# Minibinder design against a Coriobacteriales histidine phosphatase family protein

A helical phenylalanine, flanked by leucines and arginines, marks the site on this Coriobacteriales histidine phosphatase family protein. All structures and effects described here come from prediction, and real binding may differ.

Target: MSEVLFMRHPETLGNTAHLFSGRRNVELSDRGALQCARAVRALVDWRPDRILTSPLVRCRSIAFGAALCLGIEPEVEERLVEIDFGALEGLTAAEGRERGLAFPWPVGPDGRSRPAPGAESFEHLMGRAADFLEDARGFGGRVACVTHGGMTRALLGAAYGMEVDRFWDMAIGNVSSQIFVGDGSSRLMVSAMGLTPEEVATRGRARTALEKEENQ

Starting 94-residue binder: MKLSKKKRKFAEFLAKIASKYSGNDLESDLKFLKYMAKNKKEYLKFLKENLEGLTHEELLEVLKLFSKTVKKTSNAKILASYIAILFDIDFIED

Predicted structure:
């Protein structure tokens, strides 16, 4: 039995400037710092047994804060890192077009994405998402994962067998969460999407209340 | 809003701890996290003794002084989040 929550990092200066951030460490915006505090509170109330995080600073900010409050050691999970945008990193979409680079990656007649130079293909991104979900079937308990918008799209795409050219239309908000559930005998399936930090916190407190009733 | 000398001293104390591990990289964040986890009991006692009874606005002023001193590192944000949780400070903004 596994319950796995995936939360996107807070707003960054790259988000406000509409830049392709990818593997770059970028600072949180002022609003992102406030979102970070809300996200930490949400995870504390949700009470995960484990916290996994992308290695990037914008994700570590939530995960390490929550881990400290809960008294658990966080786990850095490289498969949760954002898509590598390669030559697009640090550029706006307009700047990328000036250089002949497009995102989402074009998909050729063979059905394969054609990433910018040095970038990660959609197939590779979805492949590591699928690999992570397969391992997550066996985690047991409650696991919180802090990750990115691109990776979240790939996790959803992998879970539901989406074509690689379809999942980029999904809106994944900063500090929004999806909850995947499974009993270990079947693949993880989404039980909640687009949760705010406050909705995550409310769910956590409601479960804590039920656990107290069961132990009476 | 005017902070007492005690509250200013507390903000400076938090800044000293964070500055010890002020790198903006994974290794520095892990060292800071291990330090805080090892010293959690005494740290919580210090927070309670120095922040108990502050209004929401006063706590925000302490966090502002702390953040200004530490120059917006990931350690500063981790610590600010920790304080917010411990004293139920609401940073929610539309």
């Amino acid at each position: 039995m596994s319950e796995v929550l995936f939360m996107r990092h807070p707003e960054t200066l790259g988000n406000t400037a509409h830049l392709f951030s990818g593997r770059r460490n970028v600072e949180l915006s002022d609003r992102g710092a406030l979102q970070c505090a809300r996200a930490v509170r949400a995870l504390v109330d949700w009470r995960p047994d484990r916290i996994l995080t992308s290695p990037l600073v914008r994700c570590r900010s939530i995960a390490f804060g929550a881990a400290l409050c809960l008294g658990i050691e966080p786990e850095v999970e490289e498969r949760l890192v954002e898509i590598d945008f390669g030559a697009l990193e640090g550029l706006t979409a307009a700047e990328g077009r000036e250089r002949g680079l497009a995102f989402p990656w074009p998909v050729g007649p063979d059905g394969r994405s054609r990433p910018a130079p040095g970038a990660e293909s959609f197939e590779h991104l979805m492949g590591r998402a699928a690999d992570f979900l397969e391992d997550a079937r066996g985690f047991g308990g409650r696991v919180a994962c802090v990750t990115h918008g691109g990776m979240t799209r790939a996790l959803l795409g992998a879970a539901y067998g989406m074509e690689v050219d379809r999942f980029w239309d999904m809106a994944i908000g900063n500090v929004s969460s999806q909850i995947f559930v499974g009993d270990g005998s079947s693949r993880l399936m989404v039980s909640a999407m687009g949760l705010t930090p406050e909705e995550v916190a409310t769910r956590g407190r409601a479960r804590t209340a039920l656990e107290k009733e069961e132990n009476q | 809003m005017k902070l007492s000398k005690k509250k200013r001293k507390f903000a400076e104390f938090l800044a000293k701890i964070a500055s010890k591990y002020s790198g903006n990289d994974l290794e520095s964040d892990l060292k800071f996290l291990k330090y805080m986890a090892k010293n959690k009991k005494e740290y919580l006692k210090f927070l309670k003794e120095n922040l108990e009874g502050l209004t929401h606005e006063e706590l925000l002023e302490v966090l502002k002084l702390f953040s200004k001193t530490v120059k917006k590192t990931s350690n500063a944000k981790i610590l600010a989040s920790y304080i917010a949780i411990l004293f139920d400070i609401d940073f929610i903004e539309d």

Each variant is compared with the template, the best design up to that point.

## K77Y

The K77Y variant looks like a better binder in the prediction and becomes the template. Lys77, in binder helix 4, touches only target Leu28; tyrosine also reaches Ala33 and Ser61. An uncharged side chain probably suits this largely nonpolar patch.

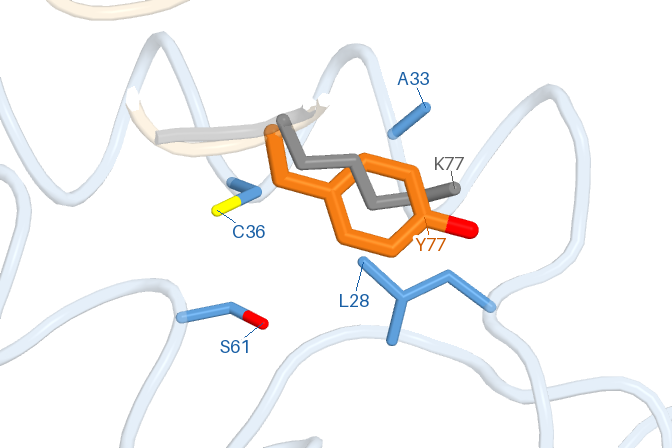
K77Y near target Leu28, Ala33 and Ser61, with the old side chain gray, the new one orange and target residues blue. Dashes in these pictures mark polar contacts in a single prediction; the text follows the consensus of the predictions, so the two can differ.

## L26Y + L30A + A84V

With these mutations, the binder is predicted to bind far worse, and the template stays. In binder helix 2, Tyr26 retains contact with target Arg60 and Val76, but Ala30 loses target Phe64. Binder Val84 only grazes the target. The pose shifts, and no single mutation can be blamed.

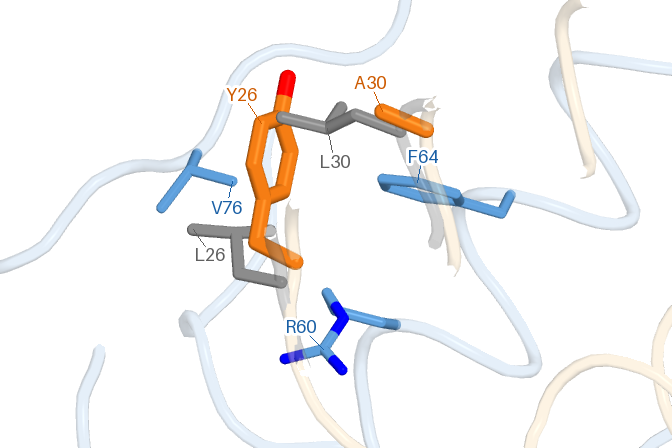
L26Y and L30A beside target Arg60, Phe64 and Val76.

## F91G

F91G is a predicted affinity-reducing change and is dropped. Phe91, in the binder's terminal loop, rests against target Leu34 and Ala37, while glycine makes no lasting contact. A new salt bridge from binder Asp94 to target Arg31 apparently cannot make up for the ring.

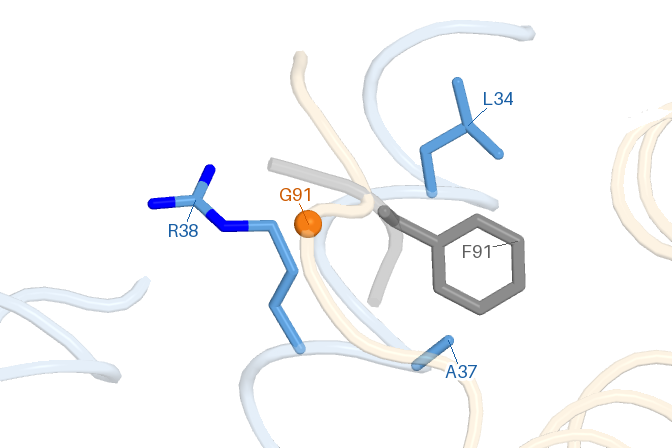
F91G near target Leu34, Ala37 and Arg38.

## A37R

A37R makes modelled binding about the same and is not adopted. In helix 2, the binder's alanine just brushes target Leu68; arginine reaches further, forming a salt bridge with target Glu73 and a hydrogen bond to the Ile72 backbone. Hydrogen bonds lost from binder Asn24 and Lys40 may cancel the gain.

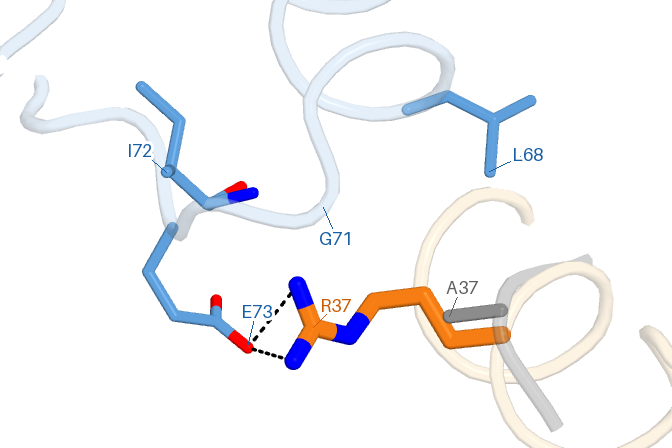
A37R near target Leu68, Ile72 and Glu73.

## L26I + L30R + A37R

Together, these helix 2 mutations favor binding in the model and form the new template. Binder Ile26 adds target Pro55 to the leucine's contacts with Arg60 and Val76. Binder Arg30 still lies against target Phe64, presumably through its long aliphatic stem, and binder Arg37 again engages target Ile72 and Glu73. Since A37R alone was neutral, the gain probably needs at least one of its partners.

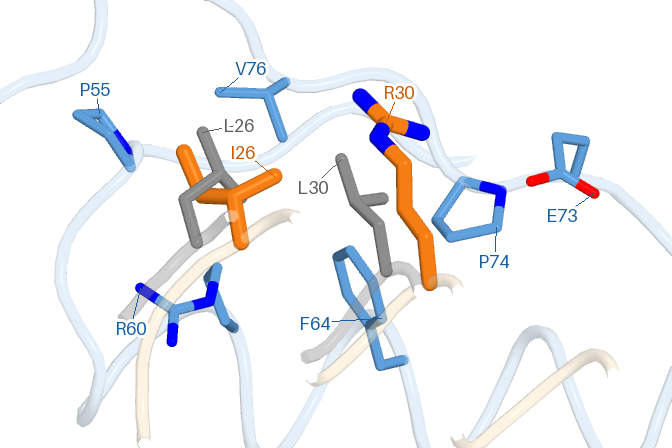
L26I and L30R among target Pro55, Arg60, Phe64 and Val76.

## M36I + Y77M + E93A

Here predicted binding is enhanced, and all three mutations enter the template. Binder Ile36 keeps methionine's contact with target Leu68, and binder Met77 keeps tyrosine's with target Leu28, Ala33 and Ser61. Binder Ala93 gives up contact with target Leu34 and a salt bridge to Arg31. The gain may lie nearby, where binder Lys72 now touches target Leu28 and hydrogen-bonds to the Glu27 backbone.

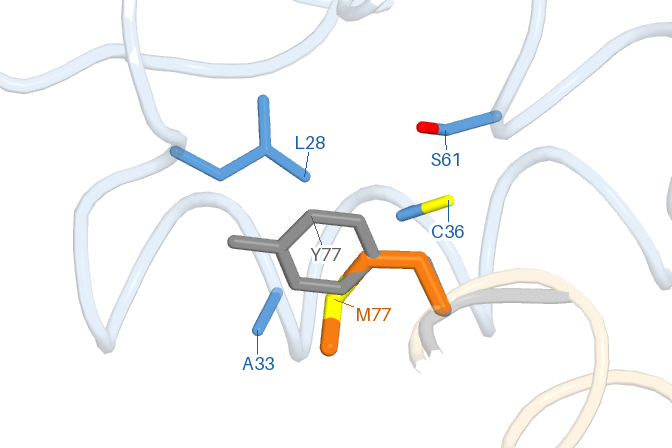
Y77M near target Leu28, Ala33 and Ser61.

## F91L

The F91L variant looks like a far worse binder in the prediction and is set aside. Leucine holds target Ala37 but loses Leu34, and the distant binder Asn24 lets go of target Val57 and Arg60. Hydrophobicity alone seems insufficient at this position.

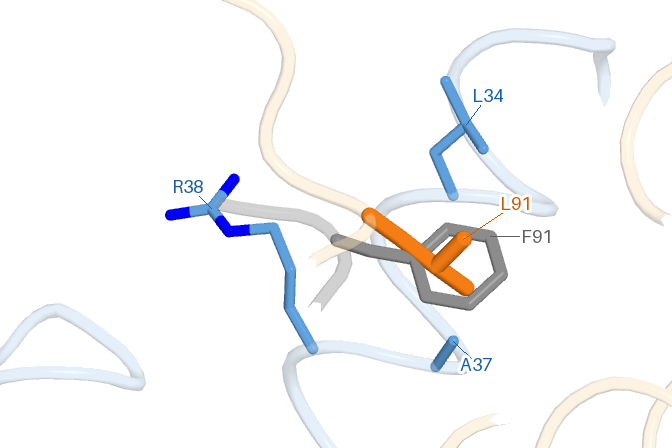
F91L beside target Leu34, Ala37 and Arg38.

## M77Y + D88N + F91I

With this combination, the binder is expected to bind worse, so the template stands. Binder Tyr77 adds a hydrogen bond to the target Leu28 backbone, but binder Lys72 loses target Glu27, Leu28 and Ser29. Binder Asn88 replaces a salt bridge to target Arg41 with a hydrogen bond, and binder Ile91 trades target Ala37 for Arg38.

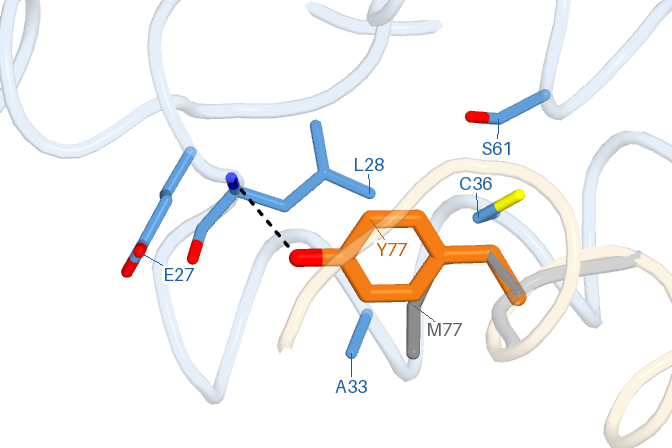
M77Y near target Glu27, Leu28, Ala33 and Ser61.

## M77Y

On its own, M77Y is computed to reduce affinity and is not kept. Both side chains touch target Leu28, Ala33 and Ser61, yet with tyrosine, binder Lys72 again loses target Glu27 and Leu28. Tyrosine outperformed lysine earlier, but flexible methionine may fill the patch while leaving that neighbor more room.

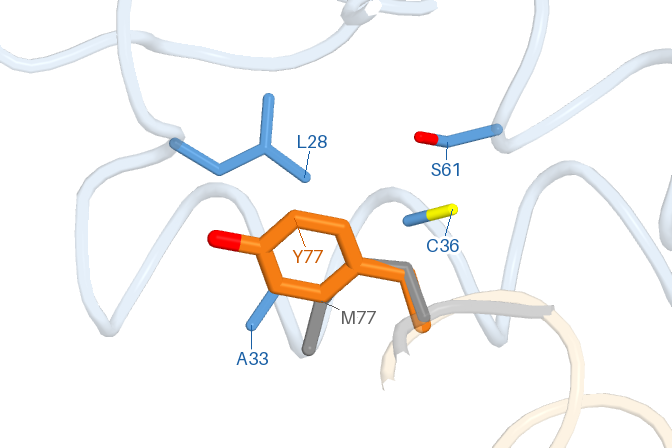
M77Y beside target Leu28, Ala33, Cys36 and Ser61.

## A93K

A93K makes predicted binding weaker and is discarded. Neither residue makes lasting target contact from the binder's tail. Binder Asn24 and Tyr82 lose contacts elsewhere, but nothing local explains the result.

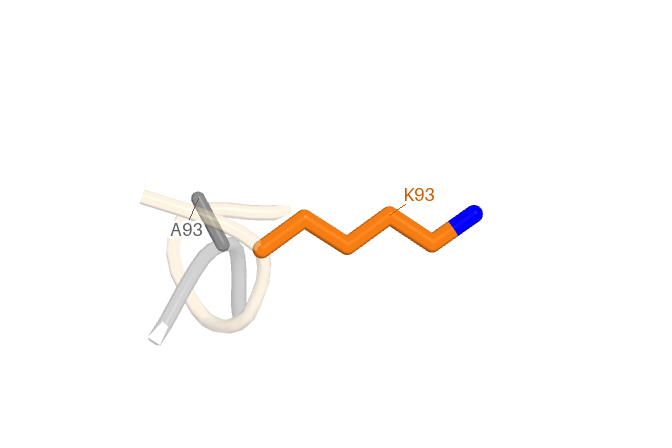
A93K, with no target residue close enough to be drawn.

## Y82M + I85V + D90E

These mutations strongly disfavor modelled binding, leaving the template unchanged. In binder helix 4, Met82 retains target Leu68 and Cys69, while Val85 keeps target Arg41 and Cys69 and adds Val44. Binder Glu90, like the aspartate, only skims target Arg41, and binder Ile92 loses target Glu198. The contacts hardly explain so large a drop, though smaller side chains may pack less snugly.

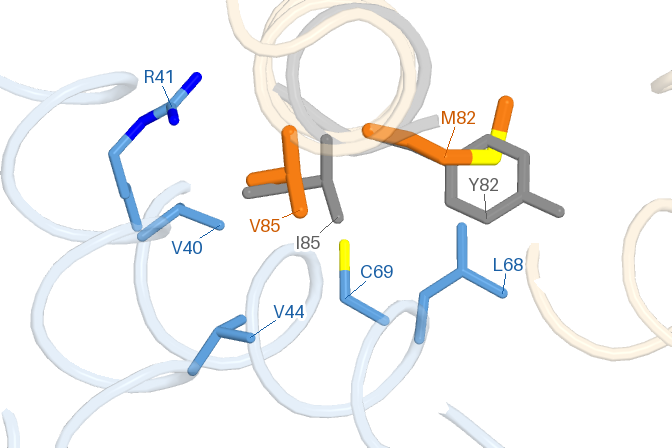
Y82M and I85V near target Arg41, Val44, Leu68 and Cys69.

## D29N + A84P + I92F

Here expected binding is greatly diminished, and the variant is dropped. Binder Phe92 extends beyond target Glu198 to Arg38, Arg41, Pro197 and Ala201, but binder Asn29 exchanges a salt bridge to target Arg60 for a hydrogen bond. Binder Pro84 adds contact with target Ala37, yet proline lacks an amide hydrogen and may strain helix 4. Binder Lys72 also loses target Glu27 and Leu28.

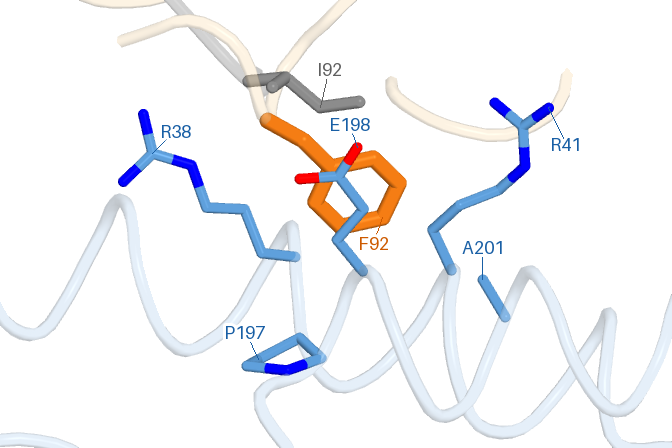
I92F among target Arg38, Arg41, Pro197, Glu198 and Ala201.

## V70L + I85E + F91W

This variant looks like a far worse binder in the model and is not retained. Binder Leu70 loses valine's faint contact with target Glu27, while binder Trp91 keeps target Leu34 and Ala37. Binder Glu85 gains a salt bridge to target Arg207, but puts a charge against target Val44 and Cys69, close to the like-charged Asp45. That mismatch is a plausible cause, though it is not tested alone.

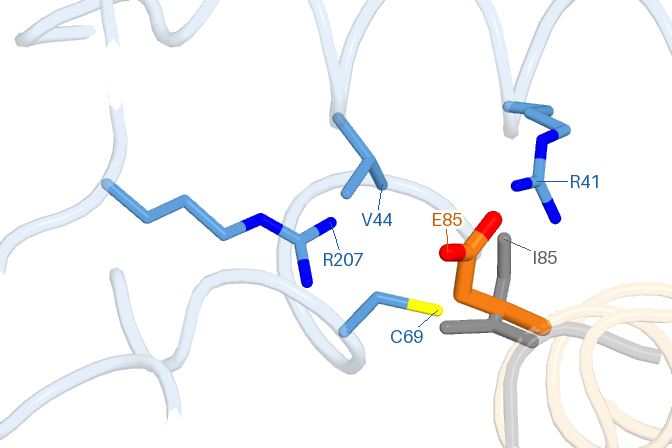
I85E near target Arg41, Val44, Cys69 and Arg207.

## I26Y + L33Y + I36H

With these mutations, the binder is predicted to bind far worse, and the template remains. In the template, binder Ile26 touches target Pro55, Arg60 and Val76, while binder Leu33 and Ile36 share target Leu68. The variant cannot be placed reliably, so its contacts are unknown; three rings may overcrowd this face of helix 2.

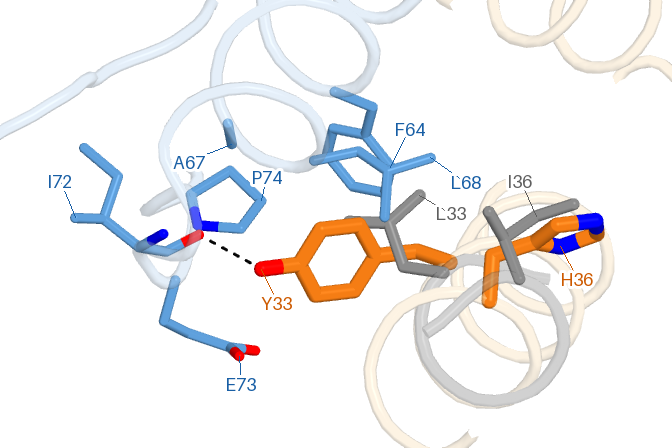
L33Y and I36H near target Phe64, Leu68 and Pro74.

## K72G

K72G is a strongly affinity-reducing change in the model and is not adopted. From a binder loop, Lys72 lies along target Glu27, Leu28, Ser29 and Ala33, hydrogen-bonds to the Glu27 backbone and forms a salt bridge with Asp30. Glycine merely grazes Glu27, suggesting that the lysine anchors this edge.

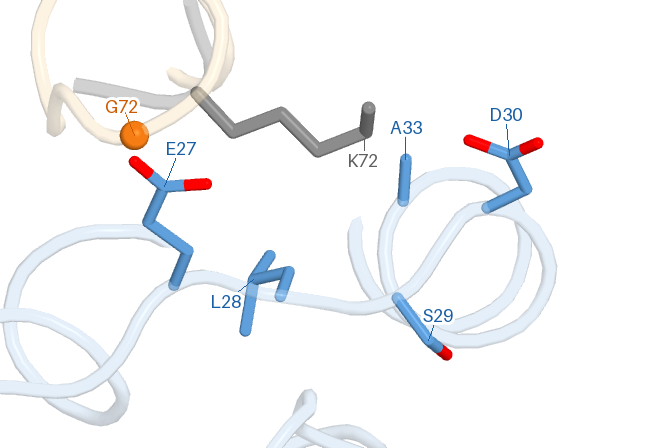
K72G beside target Glu27, Leu28, Ser29, Asp30 and Ala33.

## L26I + L30R + M36I + A37R + K77M + E93A

The best design carries these six mutations. It is predicted to bind far better than the starting binder, with a confidently modelled interface.

Final binder: MKLSKKKRKFAEFLAKIASKYSGNDIESDRKFLKYIRKNKKEYLKFLKENLEGLTHEELLEVLKLFSKTVKKTSNAMILASYIAILFDIDFIAD

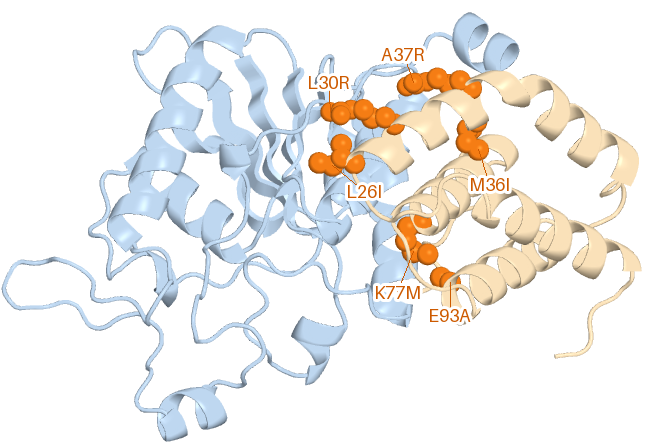
The final complex, with the target pale blue, the binder pale orange and side chains that differ from the start as orange spheres.

## What the target wants

The predictions favor nonpolar cover over target Phe64, Leu68 and Cys69, supplied by binder Leu33, Ile36, Ile78, Tyr82 and Ile85, with binder Ile26 reaching target Pro55 and Val76. Complementary charges surround this core: binder Lys72 pairs with target Asp30, binder Asp29 with target Arg60, and binder Asp88 with target Arg41. Binder Arg37 pairs with target Glu73, though it brings no gain alone.

Single mutations give the clearest preferences on the binder: lysine at 72, methionine over tyrosine and tyrosine over lysine at 77, phenylalanine over leucine or glycine at 91, and alanine over lysine at 93. Combined mutations argue more tentatively against several rings on helix 2, proline in helix 4, glutamate at 85, and neutralizing either Asp29 or Asp88.